# Antibody Fv variants against the SATB2 CUTL domain

The target is the CUTL domain of the human DNA-binding protein SATB2: KLEDLPAEQWNHATVRNALKELLKEMNQSTLAKECPLSQSMISSIVNSTYYANVSATKCQEFGRWYKKYKKIKV

The starting antibody Fv is: VH: EVQLVQSGAEVKKPGSSVKVSCKASGGSFRNSLFSWVRQAPGQGLEWMGGIIPILETTNYAQKFQGRVTITADESTSTAYMELSSLRSEDTAVYYCARIDLLIKYKQIWGQGTLVTVSS VL: NFMLTQPHSVSESPGKTVTISCTRSSGSISSLFIYWYQQRPGSAPTTVIYRDTNRPSGVPDRFSGSIDSSSNSASLTISGLKTEDEADYYCQSLPILDIIGVFGGGTKLTVL

A model of the two together, with the target as the first chain:
């Protein structure tokens, strides 16, 4: 499970996978307010167009957030 | 149906501590953010800190770091805030507030607890 | 670290419209969910807007929330003002999973 990855192992590919799953549940503008990525960063990563503006540190921050997010359950 | 009921008013001496309780009913206790907010007479709302029981995490406003402890007891569905080393400027109404993280609805507020610190 | 700035007071006549601003000092307002609370004297606050624009059940539709990225602010708009709307109003940013609450300083609304 992605949420089980240590934060230091998160990268653009794992962030993209998580974002694609999250976007099945909410739109990009909402997701940008929930997670530590801006709407432009989300768009860049999801479309695999250009993501040099998203650092390795930012990917790790997203990973820490995603773990917390997945722990909140119905 | 969702309610927060706080413990009663308290009068305290400087240098002592106070622990305010906040009993929650309805919704999922573990999957909530409980926040503590105070309001001194004639002043605005001041965030003190909060807890998310399912994550077992707390965070405190820097101003209160070291003096405030926020806890939650799932067995009684009660959140607590303890403020130590009380001073006269800690005289305020203390509110608990709750957001259910599953339904992501409005914040629900407790009725407030007046804590008076006087020498 | 950022602040939310509100005007200290606003006033307007019954039947008119008032807008209360909530300006973010650093970083983008569009990265936040903004909550608005009404507090009448002697009472606990109540939520009038949650997550930027949503109105809880029981809150009249003359209350609305909005976000303006160009001014980096959120706004609470109250149309058709009634004397019962006279209260203090607070905005709050609440990044829930970080457990961080930031309140605006509050705005006293007087209905003349």

Binder residues carry the prefix H: for the heavy chain or L: for the light chain, and target residues carry none. Numbering runs sequentially along each chain, without an antibody scheme. All structures and outcomes here are computational predictions, and none comes from an assay.

The site has a polar side and a largely hydrophobic side. On the first, L:Phe33 rests against Thr30, Lys33 and Glu34, L:Asp52 forms a salt bridge with Lys33, and L:Arg51 and H:Lys104 pair with Glu34. On the second, L:Leu97 lies against helix residues Trp65, Lys68 and Tyr69. H:Leu55 covers Lys68, Lys71 and the loop residue Ile72, which also meets H:Leu101 and H:Leu102.

Each variant is built on and compared with the current lead, initially the starting design.

## The loops around Glu34 and Ile72

With H:I54Y/L:S30R/L:R51N, predicted binding is far weaker. H:Tyr54 settles against Lys71 and L:Arg30 hydrogen-bonds to Gln39, but the short, neutral L:Asn51 gives up the salt bridge to Glu34. L:Asp98 also ends up near the like-charged Glu61. The lost charge pair is a plausible cause, though the replacements are not separated.

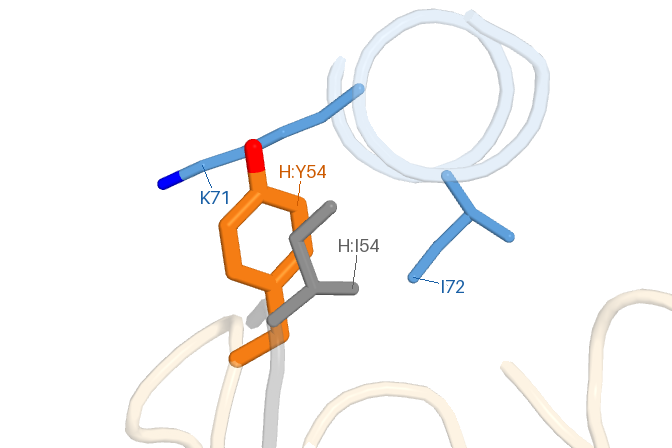
H:I54Y beside Lys71 and Ile72, with the old side chain gray, the new one orange and target residues blue. Only one of the repeated predictions is pictured each time, with dashes for its possible hydrogen bonds; the text goes by what most predictions agree on, which may be fewer bonds.

The predicted effect of H:K104E/L:S30D is probably negative. Reversing the charge at H:104 in CDR-H3 removes its salt bridge to Glu34, while L:30 still only grazes Lys33. H:Leu102 also comes off Ile72. New heavy-chain hydrogen bonds to Lys73 and the Ile72 backbone do not appear to compensate.

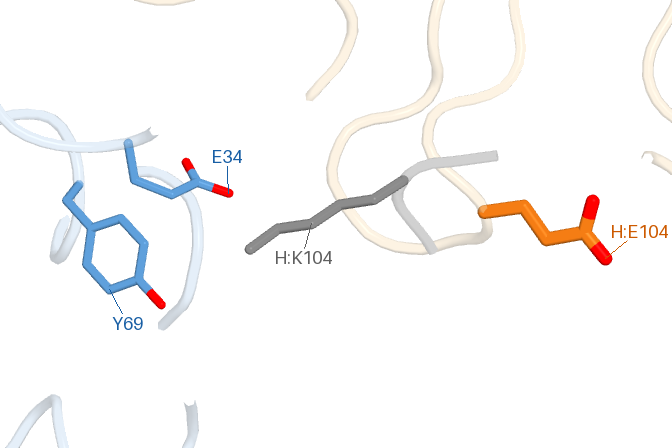
H:K104E with target residues Glu34 and Tyr69.

H:L101M/L:R51N/L:D98W scores far below the current lead. It replaces a leucine lying on Ile72, the arginine paired with Glu34 and an aspartate with no stable partner. The complex cannot be placed reliably, so the new side chains' contacts are unknown.

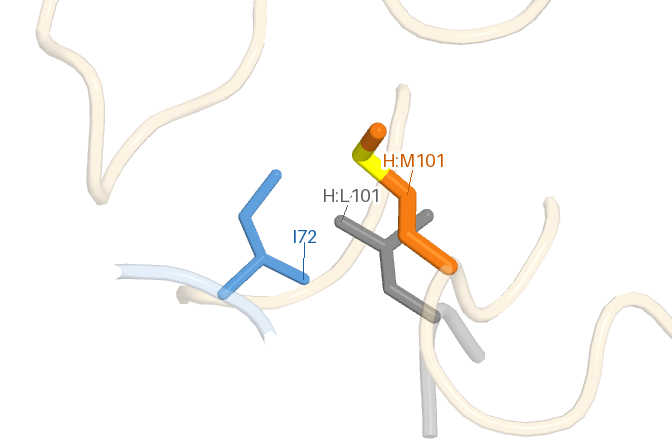
H:L101M with target residue Ile72.

L:S31D/L:R51N is predicted to be severely damaging. L:Ser31 only brushes Ala32 and Lys33 in the lead, and the variant again lacks a dependable pose. Every variant carrying L:R51N falls sharply, which suggests that the starting design relies on this arginine, although it is never replaced alone.

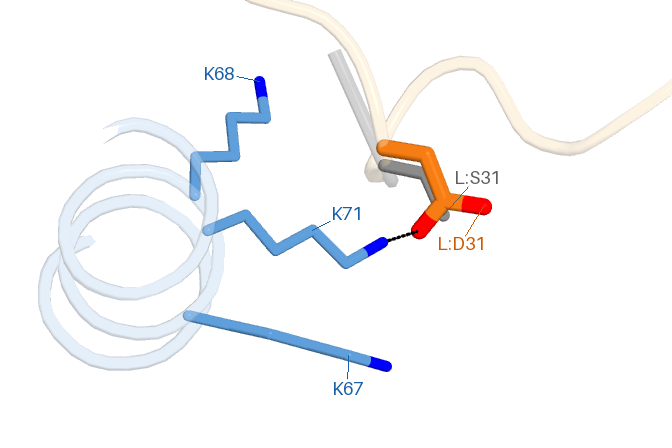
L:S31D with Lys67, Lys68 and Lys71, the old binder overlaid on the new pose.

## CDR-L3 and CDR-L2

L:L97I is predicted to be tolerated, scoring level with the current lead. Isoleucine keeps the contacts with Trp65 and Lys68 but loses Tyr69. This helix face seems to accept a differently branched hydrophobic side chain.

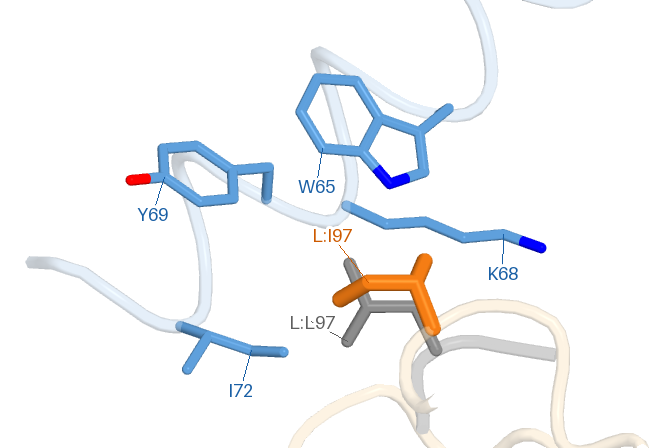
L:L97I with Trp65, Lys68, Tyr69 and Ile72.

L:D52Q makes predicted binding far weaker. The CDR-L2 aspartate forms a salt bridge with Lys33, and with glutamine in its place no reliable pose emerges. Glutamine is polar but longer and uncharged, so the likely requirement is a well-placed negative charge.

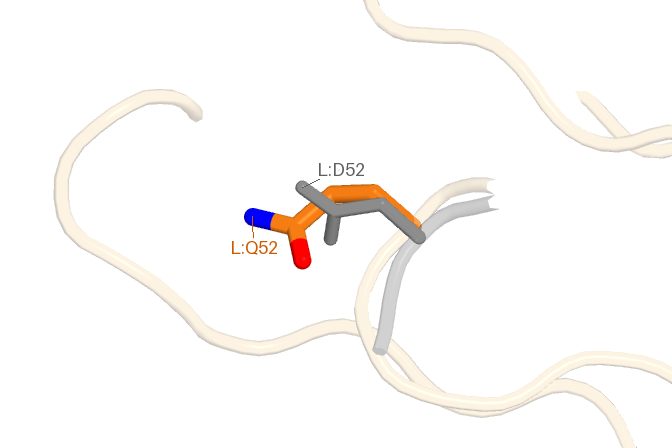
L:D52Q, with the old binder overlaid on the new pose and no target residue near enough to draw.

L:P95K scores above the current lead and is carried forward. The CDR-L3 proline has no lasting target contact, whereas lysine hydrogen-bonds to the backbone of Lys33 and Cys35, where a helix gives way to a loop. Carbonyl oxygens exposed at a helix end suit a positively charged donor, which may explain the gain. Removing proline could also relax the binder loop.

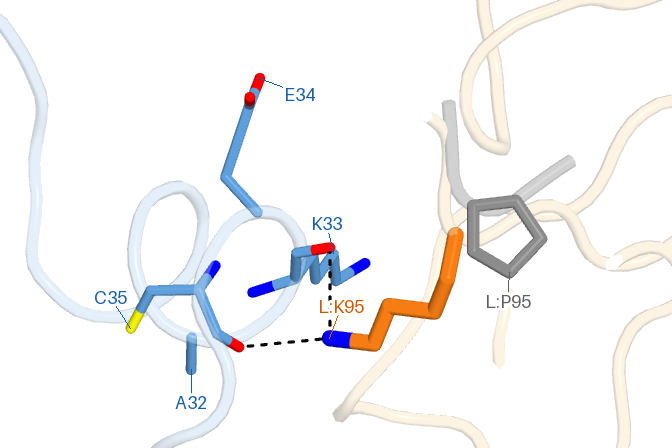
L:P95K with Ala32, Lys33, Glu34 and Cys35.

For L:L97M/L:D98Q, the predicted effect is neutral, and the lead is unchanged. Methionine holds Trp65, Tyr69 and Ile72 but not Lys68, and L:98 loses its faint touch on Lys68. H:Lys104 approaches the like-charged Lys73, and L:Lys95 loses its hydrogen bonds to the target backbone. The contacts do not explain why this costs so little.

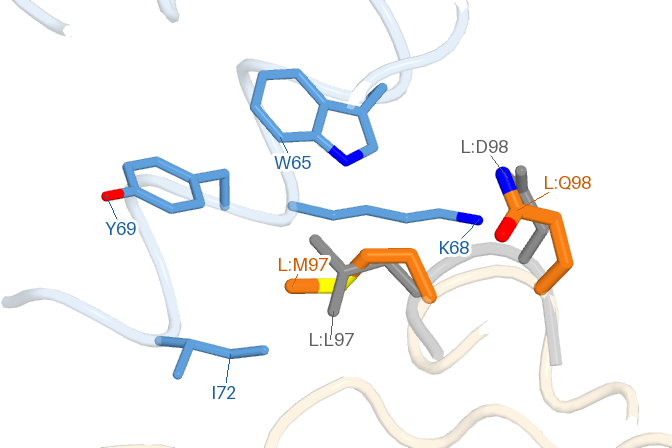
L:L97M/L:D98Q with Trp65, Lys68, Tyr69 and Ile72.

## The light chain around Lys33

L:L32S/L:F33Y is predicted to be advantageous and becomes the current lead. In CDR-L1, tyrosine keeps an aromatic ring against Lys33 and Glu34 and adds a hydrogen bond to Glu34, while L:32 stays marginal. L:Asp52 closes in on Lys33 and L:Lys95 reaches the Ala32 backbone, although H:Lys104 loses its salt bridge. The new hydroxyl suits an acidic neighbor, but the gain belongs to the pair of replacements.

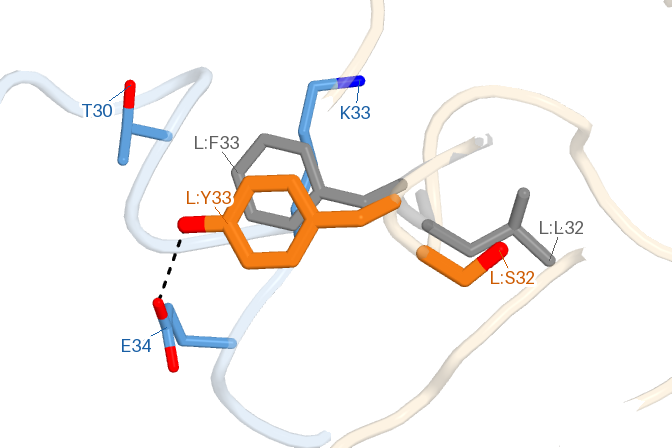
L:L32S/L:F33Y with Thr30, Lys33 and Glu34.

Predicted binding is weaker with L:D52L. Leucine still lies along Lys33 but cannot form the salt bridge. As with glutamine, the inference is that the charge matters, and that contact with the lysine's hydrocarbon stem is no substitute.

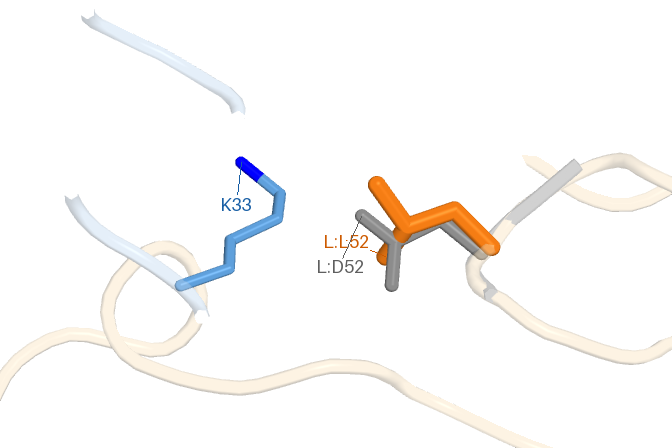
L:D52L with target residue Lys33.

## The Trp65 helix face and its surroundings

On this lead, L:L97I leaves predicted binding about the same and is not retained. Both isomers contact Trp65, Lys68, Tyr69 and Ile72, consistent with a patch that is indifferent to their branching.

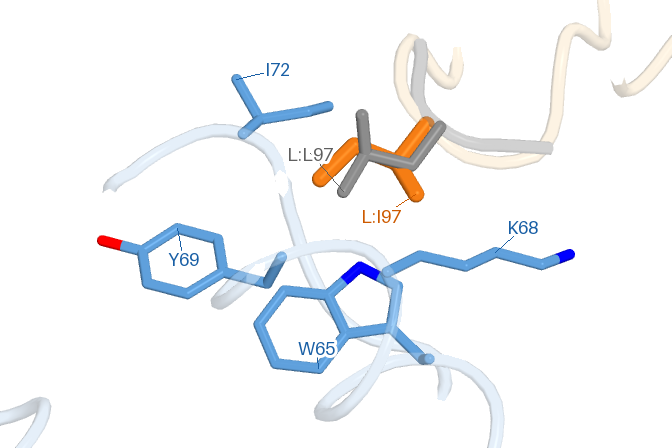
L:L97I beside Trp65, Lys68, Tyr69 and Ile72.

H:T57E/L:L97I/L:D98E scores level with the current lead, which stays. Unlike threonine, H:Glu57 in CDR-H2 reaches Lys68 and forms a salt bridge. L:Ile97 preserves the helix contacts, L:Glu98 skims Glu34, Cys35, Pro36 and Trp65, and the heavy chain adds contacts with Ile72 and Lys73. These additions bring no net benefit, perhaps because exposed polar pairs must compete with water.

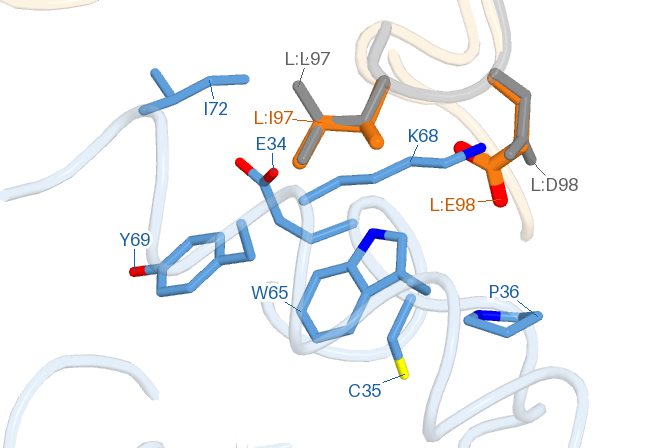
L:L97I/L:D98E with target residues including Glu34, Pro36, Trp65 and Lys68.

The predicted effect of L:S30D/L:I96L/L:D98E is slightly positive, and all three replacements enter the lead. L:Asp30 remains at the fringe of Ala32 and Lys33, and L:Leu96 just reaches Glu34. L:98 trades a light touch on Lys68 for proximity to Glu61, a normally unfavorable meeting of acids. Meanwhile H:Lys104 regains its salt bridge to Glu34, and the L:Ser32 backbone hydrogen-bonds to Lys33. The small gain may therefore be indirect.

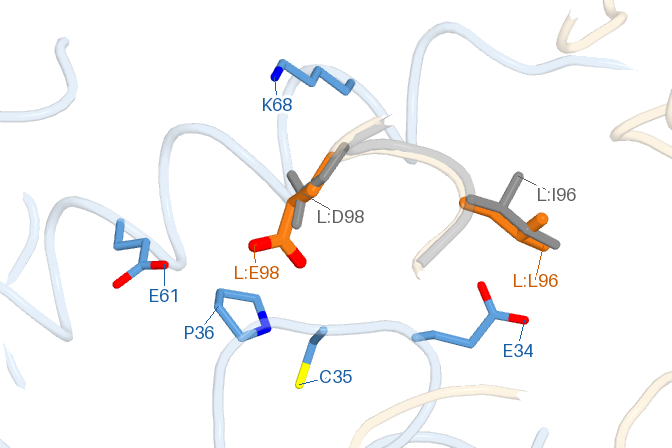
L:I96L/L:D98E with Glu34, Cys35, Pro36, Glu61 and Lys68.

H:N31K/L:L97I is predicted to be tolerated, without displacing the lead. Where the CDR-H1 asparagine only grazes Ile72, lysine lies against it and hydrogen-bonds to the backbone of Ile72 and Val74. H:Ile54 gains contact with Lys71, and L:97 keeps its partners. Bonds to the very end of the target chain may be worth little if that end is mobile.

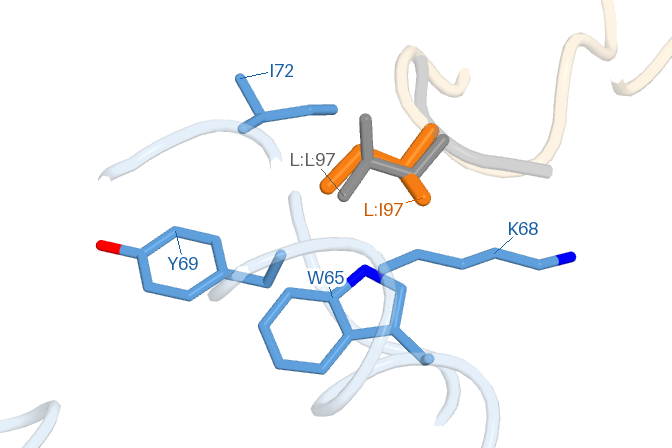
L:L97I and target residues Trp65, Lys68, Tyr69 and Ile72.

L:T53S/L:L97I produces no clear change in predicted binding and is set aside. Neither threonine nor serine at L:53 engages the target steadily, and isoleucine again covers the same patch as leucine.

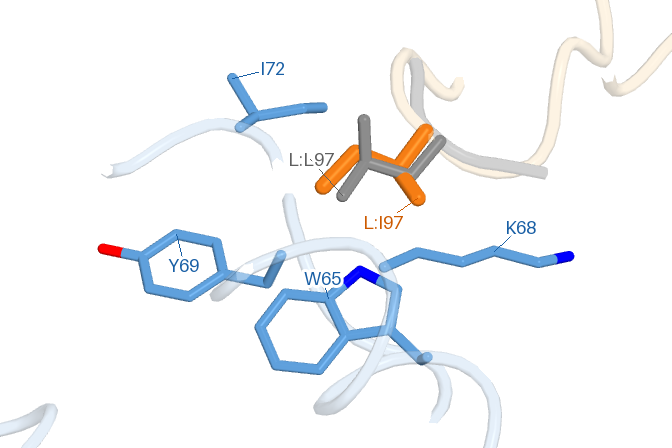
Trp65, Lys68, Tyr69 and Ile72 around L:L97I.

## The Ile72 loop and the Lys33 helix end

H:N31R/H:Y105Q scores about the same as the current lead and is not kept. Arginine, like lysine, donates hydrogen bonds to the Ile72 and Val74 backbone, while H:105 has no stable contact in either form. H:Ile54 settles on Lys71 and H:Lys104 on Glu34, again without evident reward.

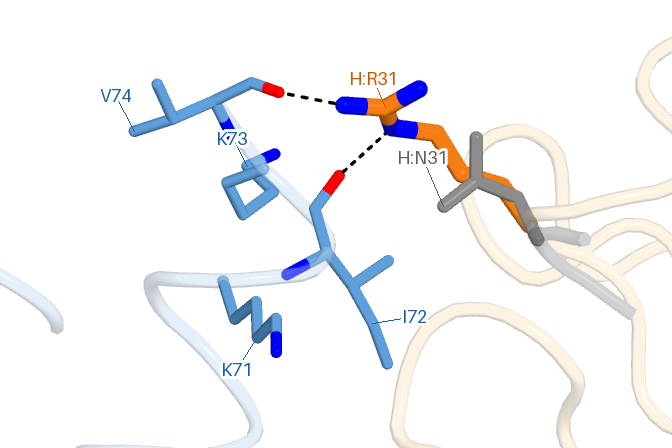
H:N31R with Lys71, Ile72, Lys73 and Val74.

H:I54K/H:L101W/H:L102Q is predicted to be damaging. H:54 stays peripheral and tryptophan maintains the H:101 contact with Ile72, but H:Gln102 disengages from that residue. L:Arg51 takes over from H:Lys104 at Glu34, L:Asp52 fits less closely against Lys33, and L:Glu98 meets Pro36. Thinner hydrophobic cover on Ile72 may contribute, as may the bulk of tryptophan, but neither is isolated.

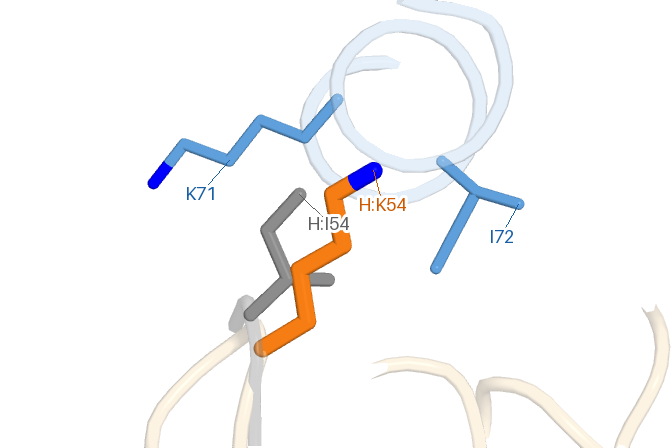
H:I54K with Lys71 and Ile72.

With H:N31S/H:L102D/L:K95N, the predicted effect is neutral and the lead stands. H:Ser31 has no steady contact, and H:Asp102 exchanges packing on Ile72 for a hydrogen bond from its backbone to Lys73. The shorter L:Asn95 loses the bonds to the Ala32, Lys33 and Cys35 backbone. L:Glu98 no longer sits near Glu61, which might offset these losses. In this combination, neither H:Leu102 nor L:Lys95 is indispensable.

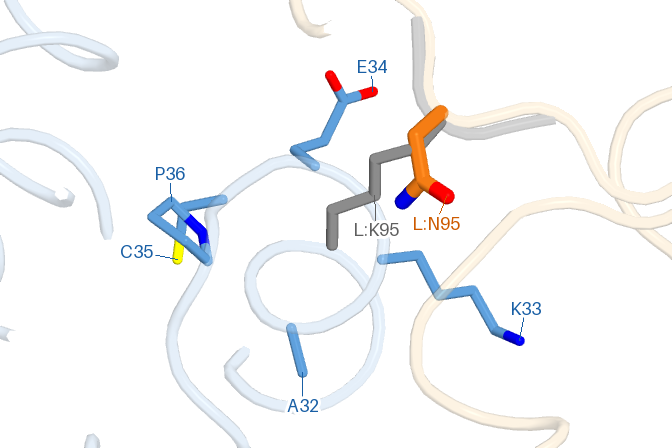
L:K95N with Ala32, Lys33, Glu34, Cys35 and Pro36.

H:N31R/L:Y33F/L:I34M is predicted to be tolerated, with no gain to carry forward. Phenylalanine keeps the ring contacts but drops the hydrogen bond to Glu34. H:Arg31 bonds to the Ile72 and Val74 backbone, and L:34 remains off the interface. New salt bridges, from L:Asp30 to Lys33 and from L:Arg51 to Glu34, may make up for the missing hydroxyl.

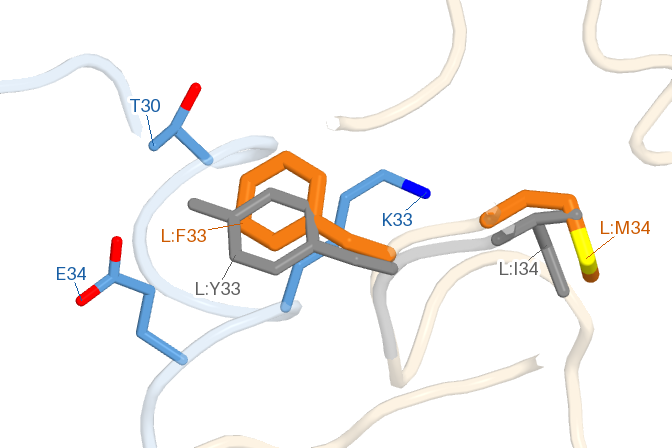
L:Y33F/L:I34M with Thr30, Lys33 and Glu34.

## The whole interface

The highest-ranked design carries L:S30D/L:L32S/L:F33Y/L:P95K/L:I96L/L:D98E and an unchanged heavy chain. Its interface is modelled with confidence, and its predicted binding is far stronger than that of the start.

Its sequence is: VH: EVQLVQSGAEVKKPGSSVKVSCKASGGSFRNSLFSWVRQAPGQGLEWMGGIIPILETTNYAQKFQGRVTITADESTSTAYMELSSLRSEDTAVYYCARIDLLIKYKQIWGQGTLVTVSS VL: NFMLTQPHSVSESPGKTVTISCTRSSGSIDSSYIYWYQQRPGSAPTTVIYRDTNRPSGVPDRFSGSIDSSSNSASLTISGLKTEDEADYYCQSLKLLEIIGVFGGGTKLTVL

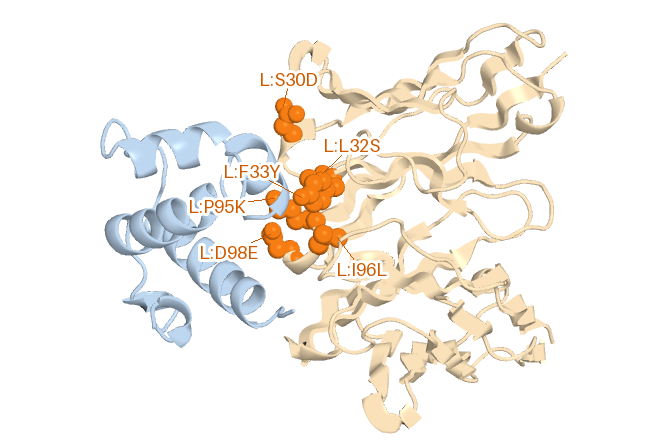
The final complex, with the target pale blue, the binder pale orange and side chains that differ from the start as orange spheres.

On the polar side, the predictions favor close complementarity to Lys33 and Glu34. The clearest preference is for aspartate at L:52, opposite Lys33. Lysine at L:95 is favored over proline and reaches the backbone at the helix end, although some combinations lose those bonds without penalty. L:33 suits an aromatic ring, with tyrosine favored when it arrives alongside serine at L:32. Glu34 appears to suit a nearby basic residue, a role that shifts between L:Arg51 and H:Lys104.

On the hydrophobic side, the favored design covers Trp65, Lys68, Tyr69 and Ile72 with leucine at L:97. Isoleucine serves equally well, as does methionine in the one combination tried. Leucines at H:55, H:101 and H:102 surround Ile72, though their individual worth is unresolved: H:55 is never varied, and the others change only in combinations.

The predictions argue against neutralizing L:Asp52, against combinations containing L:R51N and, less firmly, against reversing the charge of H:Lys104 or replacing both CDR-H3 leucines together. Extra polar contacts from H:31 or H:57 bring no predicted advantage in these variants. The gains all come with light-chain replacements around the helix end that holds Lys33 and Glu34.